Engineer: The target is MD-2-related lipid-recognition domain-containing protein, from Chironomus. What do we start from?

Analyst: Target sequence: MKGKFASLILFSFIAFVSLTDMKFSRCGDNNIYRGLNCAINRVAIEGCNVNVTKDCSLKRGNNASMVVDFTPDFDAENSTVTIHAITFGEKAWPGMDTNGCKFMTCPIESGVNNTYSYGVQVSYTYPLATVPIRVVFASNNQPKCCFVTKIKIEKSN
Starting binder sequence: MKEEYLEALEKAFEKDKETLRKMGIYDDILEEYKNMTEEELRDIMIIYGPRSEEGKKVYKKYLQ

Backbone model:
């Protein structure tokens, strides 16, 4: 068994995790989130199943993270970030840590580009479905930034 | 009933319908859910639901 050549060949098959750019939209047609001017510049997901599909799907059991580049129009010492499933109403994503300052630079400075990065292991209990999600950045219980995107949860290998 | 879950889903989407249509996903998501079993829809509501008035009604009817 020639580990040296096998290792070199196998290293070429080790895929680096890459970011998949997500289509997203403002929250402006929802009355609760109307009028927010925080710029969302990019939404990407690391850990998508990139096999032949153009849509990001997340396999149960795999790690995934969402990366959001944004330019706030507000100053704040901290932020709560929530991810909501938009299905039979709107519910906060189960089990997430909403303390945004663990996952972005705080304090938040108006006009200064910032990046939110939040990762989870996709639970085996998550139903297999395409789920629209809303991501809300809030300060003092007031929404400040908001966008909608979608994810798909698929079976593990 | 499966139809009640689908009705609750459509009502929940109403506030964001234009956003979901601009993203090109509204009709596709509804069709996906229409093809699910009642048990699959119930599981989605249990994990991702029961906070809406429509979800609460469906949840109470089938889980109480």
């Amino acid at each position: 068994m020639k580990g040296k050549f096998a290792s070199l060949i196998l290293f070429s098959f080790i895929a680096f995790v890459s970011l998949t750019d997500m289509k997203f939209s403002r929250c402006g047609d929802n009355n609760i989130y109307r009028g927010l001017n925080c710029a969302i510049n990019r939404v990407a997901i690391e850990g998508c199943n990139v096999n032949v599909t153009k849509d990001c799907s997340l396999k149960r059991g795999n790690n995934a993270s969402m990366v959001v580049d944004f330019t706030p129009d507000f100053d704040a010492e901290n932020s709560t970030v929530t991810i909501h499933a938009i299905t039979f109403g709107e519910k906060a994503w189960p089990g997430m840590d909403t303390n945004g300052c663990k996952f972005m630079t705080c304090p938040i400075e108006s006009g200064v580009n910032n990046t939110y990065s939040y990762g989870v292991q996709v639970s085996y209990t998550y139903p297999l479905a395409t789920v629209p999600i809303r991501v809300v950045f809030a300060s003092n219980n007031q929404p400040k930034c908001c966008f909608v995107t979608k994810i798909k949860i698929e079976k593990s290998n | 009933m499966k139809e009640e879950y689908l009705e609750a889903l459509e009502k929940a989407f109403e506030k964001d319908k234009e956003t979901l249509r601009k993203m090109g996903i509204y009709d596709d998501i509804l069709e996906e859910y229409k093809n699910m079993t009642e048990e699959e829809l119930r599981d989605i509501m249990i994990i991702y639901g029961p906070r809406s008035e429509e979800g609460k009604k469906v949840y109470k009817k089938y889980l109480q």
Every structure and binding effect discussed here is a computed estimate, not a measurement, and would need experiments to confirm it.

Engineer: The first variant makes three edits: glutamate in place of Lys15 and arginine in place of Glu32, both on the binder's surface, and leucine in place of Ile29. Lys15 only grazes the target, Ile29 packs against the target's Thr130 and Pro132, and Glu32 hydrogen-bonds to Thr130. Might this variant be expected to bind more poorly?

Analyst: Yes, much poorer binding is predicted, so the starting design stays the best design so far. The model gives no reliable placement, so no new contacts can be read. Reversing the charge at 32 may cost the Thr130 bonds, but the three edits can't be separated.

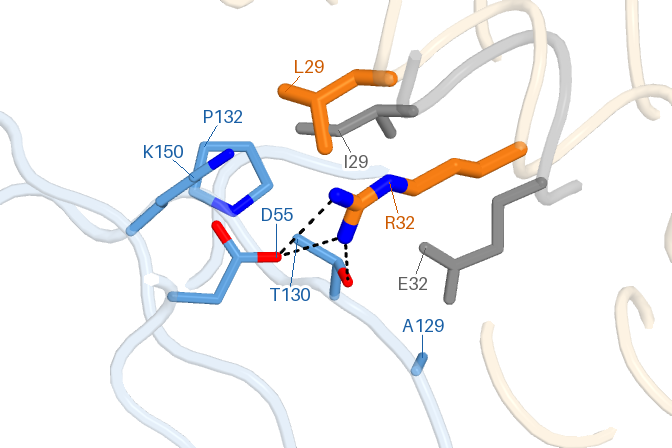
Leucine in place of Ile29 and arginine in place of Glu32, with the old side chains gray, the new ones orange, and the target's Thr130, Pro132 and neighbors blue. Each close-up shows one of several predicted models, with close polar atoms joined by dashes; some don't hold up in repeat predictions, and the text doesn't count them.

Engineer: Next, valine in place of Ile44. On helix 3, Ile44 touches the target's Thr87, Phe88, Pro127 and Ala129. Judge this variant: does predicted binding drop?

Analyst: Yes, it is predicted to drop, and the edit is not kept. Val44 holds on to Phe88 but loses the other three. A smaller side chain probably fills this greasy patch less well.

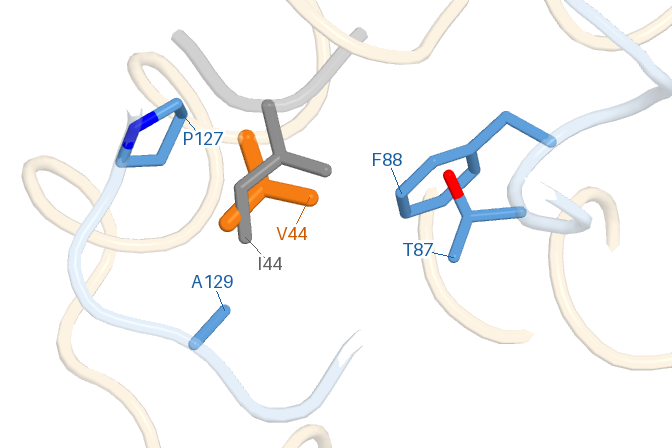
Valine in place of Ile44, near the target's Thr87, Phe88, Pro127 and Ala129.

Engineer: Now tyrosine in place of Thr19. On helix 1, Thr19 hydrogen-bonds to the target's Asp29 through both backbone and side chain, and packs on Val148. Does the edit confer improved recognition?

Analyst: No, recognition is predicted to worsen greatly, and Thr19 stays. The variant has no dependable pose. Tyrosine is far bulkier than threonine, so crowding is a plausible cause, though the contacts can't show it.

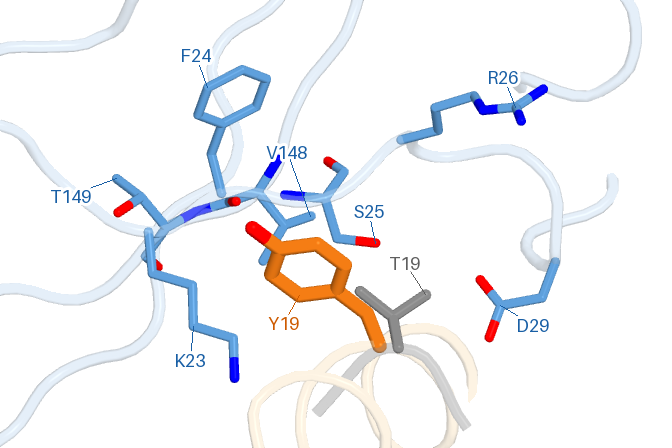
Tyrosine in place of Thr19, laid onto the earlier design's pose, with the target's Asp29, Val148 and neighbors.

Engineer: What about alanine in place of Gly24, in the loop after helix 1? Gly24 comes only marginally near the target's Lys23. Is the edit tolerated without loss of predicted affinity?

Analyst: No, some affinity is predicted to be lost, so Gly24 is retained. Ala24 has the same marginal contact with Lys23, so the contacts don't explain the result.

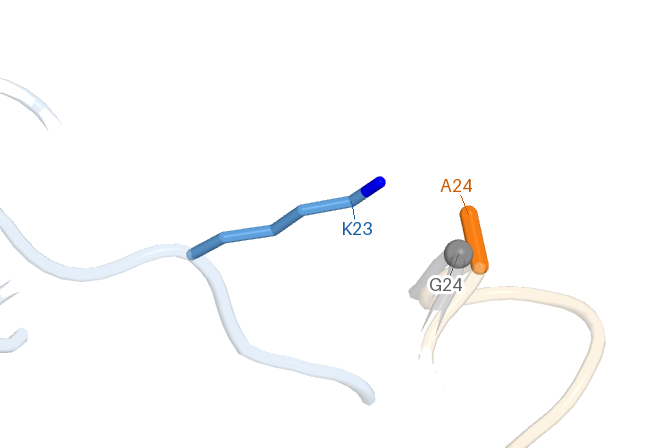
Alanine in place of Gly24, beside the target's Lys23.

Engineer: Three edits together: phenylalanine in place of Met45, leucine in place of Tyr48 and asparagine in place of Arg51. Met45 packs on the target's Phe88. Tyr48 covers Ala85, Thr87, Trp93, Pro127 and Val131, with a backbone hydrogen bond to Thr87. Arg51 sits loosely by Lys91. How would you describe the impact on binding?

Analyst: Positive, most likely: the variant is predicted to bind better and becomes the best design so far, with all three edits carried forward. Phe45 still packs on Phe88, now ring to ring. Leu48 keeps Ala85, Trp93, Pro127 and Val131 but gives up Thr87. Asn51 hydrogen-bonds to Lys91, where arginine brought a like charge. Any of these might help; none can be credited alone.

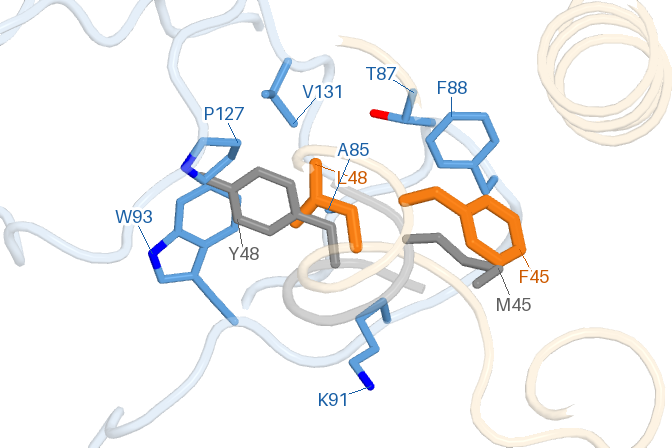
Phenylalanine in place of Met45 and leucine in place of Tyr48, with the target's Phe88, Trp93, Pro127 and Val131 among the residues drawn.

Engineer: From that design, phenylalanine in place of Asp16, glutamate in place of Ile44 and glutamate in place of Leu48. Asp16 forms a salt bridge with the target's Arg134 and a hydrogen bond to Asn30, but lies close to the acidic Asp29 and Glu90. Ile44 packs on Pro127 and Ala129; Leu48 has the contacts just described. Might this variant bind more poorly?

Analyst: Yes, far more poorly by prediction, and the best design so far is unchanged. There is no trustworthy pose to read. Placing two charges against a greasy surface is a likely problem, but the edits are bundled.

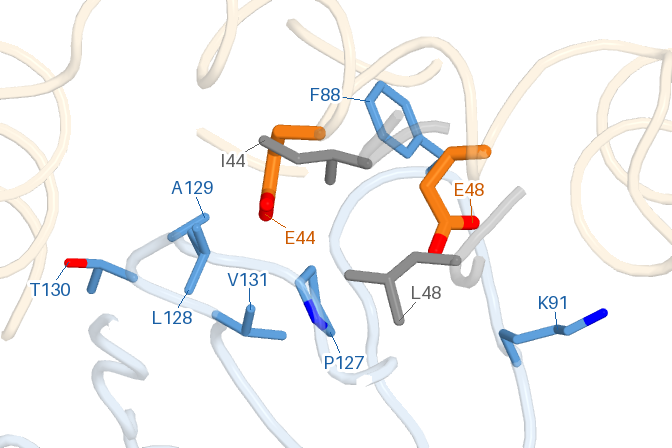
Glutamate in place of Ile44 and of Leu48, laid onto the earlier design's pose, with the target's Pro127, Ala129 and Val131 among the residues drawn.

Engineer: Another set: threonine in place of Lys15, phenylalanine in place of Asp16 and glutamine in place of Leu48. Lys15 is marginal; the other two have the roles already given. Judge this variant: does predicted binding drop?

Analyst: It drops sharply, by prediction, and nothing is kept. Again the new contacts can't be read with confidence. Polar glutamine may suit the surface around Trp93 and Pro127 less than leucine, but losing Asp16 could matter as much.

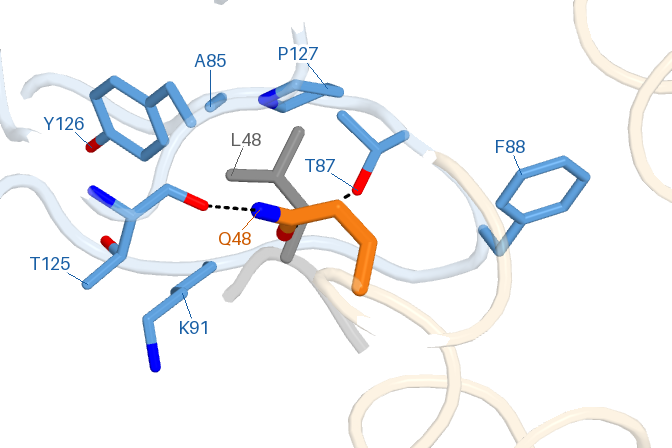
Glutamine in place of Leu48, with the target's Ala85, Phe88, Lys91 and Pro127 among the residues drawn.

Engineer: Aspartate in place of Gly49, in the loop after helix 3, is next. Gly49 lies at the margin of the target's Phe88 and Lys91. Does this confer improved recognition?

Analyst: No, recognition is predicted to worsen, and Gly49 stays. Despite its opposite charge to Lys91, Asp49 makes no lasting contact with the target. Neighboring Leu48 loses Val131 and touches Lys91 instead, so the added side chain may disturb the packing beside it.

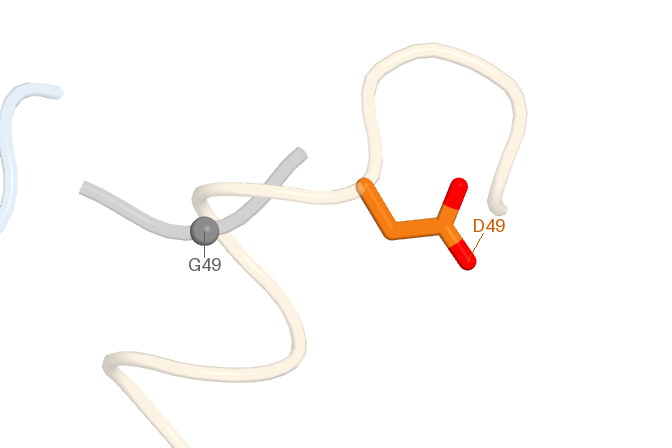
Aspartate in place of Gly49, with the old binder laid onto the new pose and no target residue close enough to be drawn.

Engineer: Phenylalanine in place of Asp16, this time alone. Is it tolerated without loss of predicted affinity?

Analyst: No, a large loss is predicted, and Asp16 remains. Phe16 packs on the target's Ile86 and Arg134, but the salt bridge to Arg134 and the bond to Asn30 are gone. It also removes the like charge near Asp29 and Glu90, yet that relief evidently isn't enough. A greasy ring likely can't replace a polar partner for Arg134.

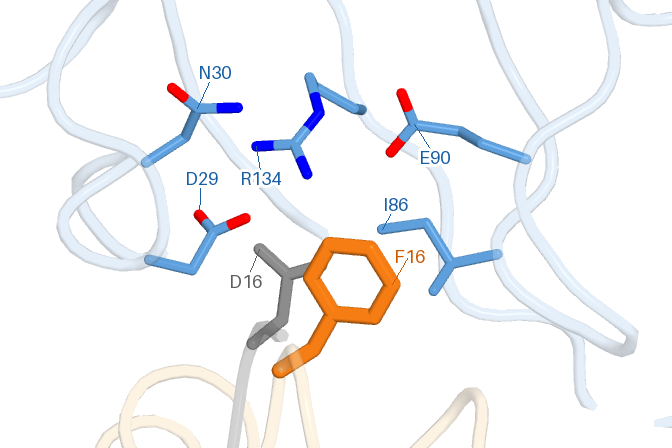
Phenylalanine in place of Asp16, near the target's Asp29, Asn30, Ile86, Glu90 and Arg134.

Engineer: Then aspartate in place of Leu6, serine in place of Thr19 and phenylalanine in place of Leu48. Leu6 has no steady target contact; Thr19 bonds to Asp29; Leu48 packs around Trp93. How would you describe the impact on binding?

Analyst: Negative, most likely, so the design is not carried forward. Phe48 actually touches more, adding Ile153 and a backbone hydrogen bond to Thr87. Ser19 bonds to the backbone of the target's Arg26 instead of to Asp29. That lost Asp29 anchor may contribute, but the bundle leaves the cause open.

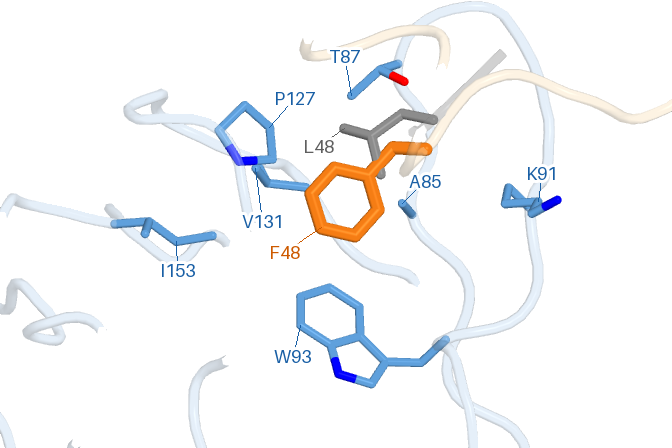
Phenylalanine in place of Leu48, with the target's Trp93, Pro127, Val131 and Ile153 among the residues drawn.

Engineer: Glutamate in place of Gly49 is a longer acid at the same loop position by Lys91. Might this variant be expected to bind more poorly?

Analyst: Yes, poorer binding is predicted, and glycine is kept. Glu49 does form a salt bridge with the target's Lys91, but Leu48 again loses Val131. Any gain in charge pairing seems outweighed by disturbed packing next door.

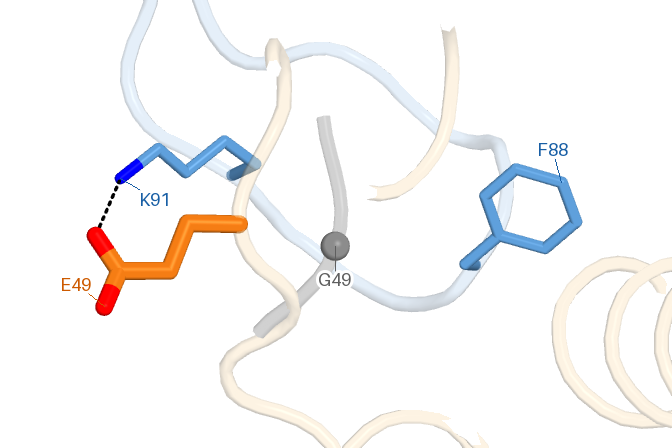
Glutamate in place of Gly49, with the target's Phe88 and Lys91.

Engineer: Serine in place of Lys11, with glutamate in place of both Ile44 and Leu48. Lys11 has no steady target contact; the other two pack on greasy surface. Judge this variant: does predicted binding drop?

Analyst: Yes, by a wide margin, and the best design so far stands. Glu44 finds a salt bridge with the target's Arg60 and a bond to the backbone of Leu128, but Glu48 keeps only a glancing contact with Lys91. Losing the greasy packing at 48 is the likelier cost, though the edits came together.

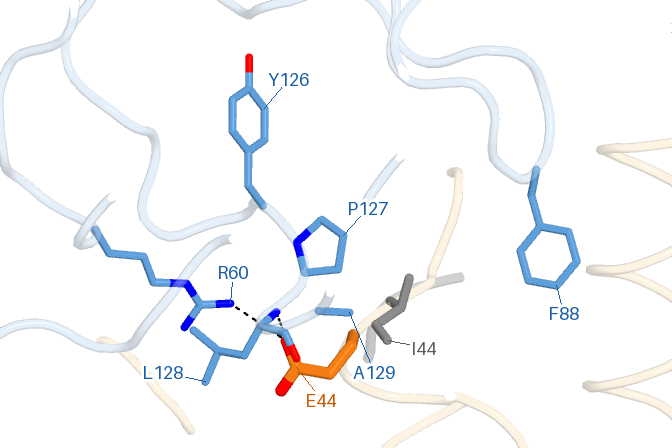
Glutamate in place of Ile44, with the target's Arg60, Pro127, Leu128 and Ala129 among the residues drawn.

Engineer: Serine in place of Glu32 alone. Glu32 hydrogen-bonds to the target's Thr130, including its backbone. Does the edit confer improved recognition?

Analyst: No, recognition is predicted to worsen, and Glu32 stays. Ser32 only grazes Thr130 and makes neither bond. The shorter, uncharged side chain probably can't do glutamate's job.

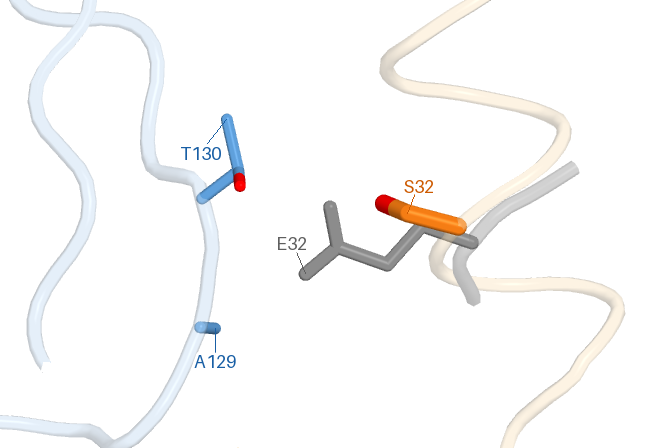
Serine in place of Glu32, beside the target's Ala129 and Thr130.

Engineer: Phenylalanine in place of Met23, at the end of helix 1. Met23 packs on the target's Phe24, Ser25, Val148 and Thr149, and its backbone bonds to Lys23. Is this tolerated without loss of predicted affinity?

Analyst: No, a large loss is predicted, and methionine remains. Phe23 still packs on Lys23, Phe24, Ser25 and Val148, but loses Thr149 and the backbone bond. The bulkier, stiffer ring may fit less well.

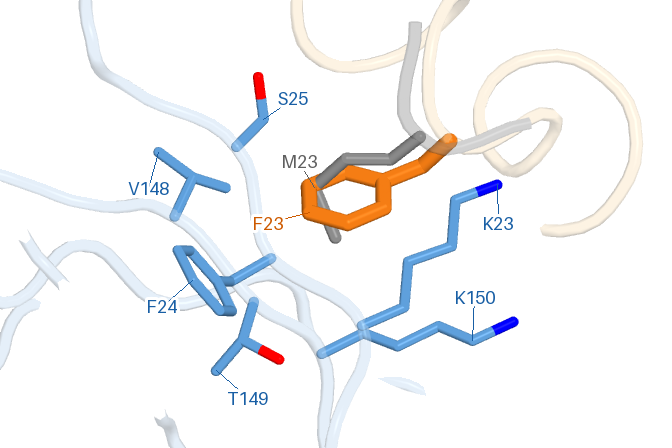
Phenylalanine in place of Met23, with the target's Lys23, Phe24, Ser25, Val148 and Thr149 among the residues drawn.

Engineer: Threonine in place of Lys15, aspartate in place of Glu32 and phenylalanine in place of Met36. Lys15 and Met36 are marginal; Glu32 holds Thr130. How would you describe the impact on binding?

Analyst: Negative, most likely, and none of the edits is kept. Phe36 gains packing on the target's Ala129, and Thr15 changes little. Asp32 keeps the charge but loses both Thr130 bonds, perhaps because it is shorter. That fits the serine result, but isn't isolated here.

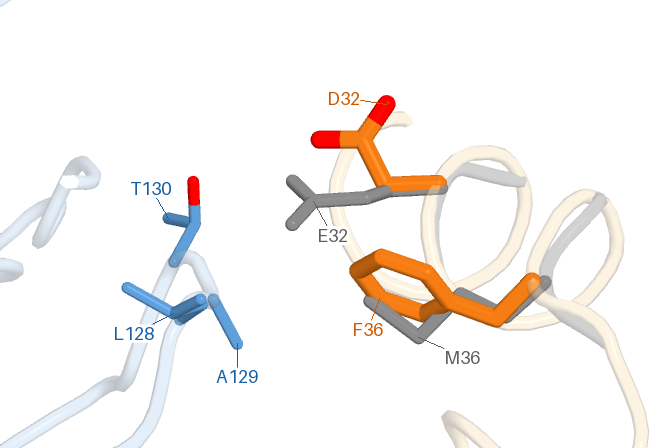
Aspartate in place of Glu32 and phenylalanine in place of Met36, with the target's Leu128, Ala129 and Thr130.

Engineer: Asparagine in place of Asp16. The aspartate pairs with Arg134 but faces like charge from Asp29 and Glu90. Might this variant be expected to bind more poorly?

Analyst: No, it is predicted to bind better, and it becomes the best design so far. Asn16 still packs on the target's Ile86 and hydrogen-bonds to Arg134, though it loses Asn30. Removing the negative charge near two acids while staying polar is the likely advantage.

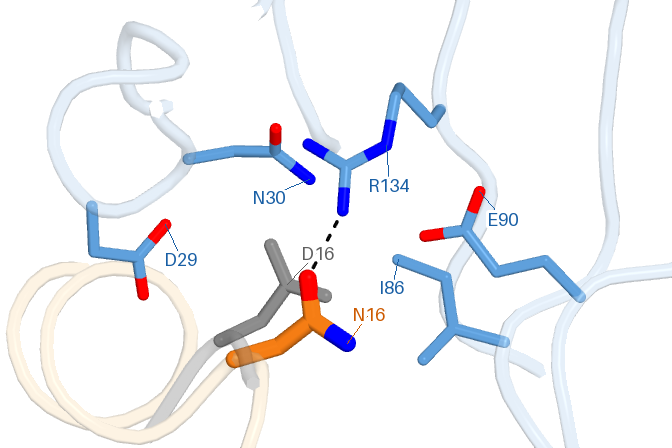
Asparagine in place of Asp16, near the target's Asp29, Asn30, Ile86, Glu90 and Arg134.

Engineer: Which design is best overall, and what does it teach?

Analyst: It is this last variant, carrying Asn16, Phe45, Leu48 and Asn51, and it is predicted to bind far better than the start.
Final binder sequence: MKEEYLEALEKAFEKNKETLRKMGIYDDILEEYKNMTEEELRDIFIILGPNSEEGKKVYKKYLQ

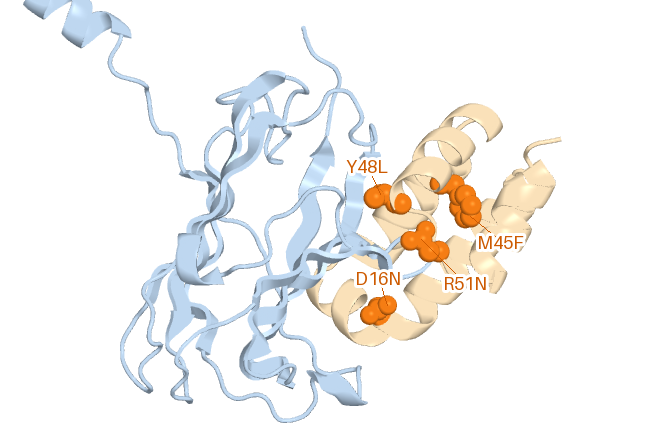
The whole final complex, with the target pale blue, the binder pale orange and the side chains that differ from the start as orange spheres.

Engineer: So what does this target want from a binder?

Analyst: The predictions favor a greasy helix 3 against the target's Phe88, Trp93, Pro127 and Val131. Position 44 wants isoleucine's full size, since valine falls short. Leucine at 48 and phenylalanine at 45 belong to an improved set, though neither is proven alone. Polar or charged residues at 48 appear only in losing bundles, so avoiding them is sensible but not isolated.

Around that core, polar anchors matter. Position 16 favors a neutral, polar side chain that reaches Arg134 without adding charge beside Asp29 and Glu90; phenylalanine fails there. Glutamate at 32 suits Thr130, and serine is a poor substitute. Threonine at 19 holds Asp29, and tyrosine is strongly disfavored. Methionine at 23 is preferred to phenylalanine.

Keep glycine at 24 and 49. At 49, even a new salt bridge to Lys91 doesn't rescue the design, a reminder that one added contact doesn't guarantee better predicted binding.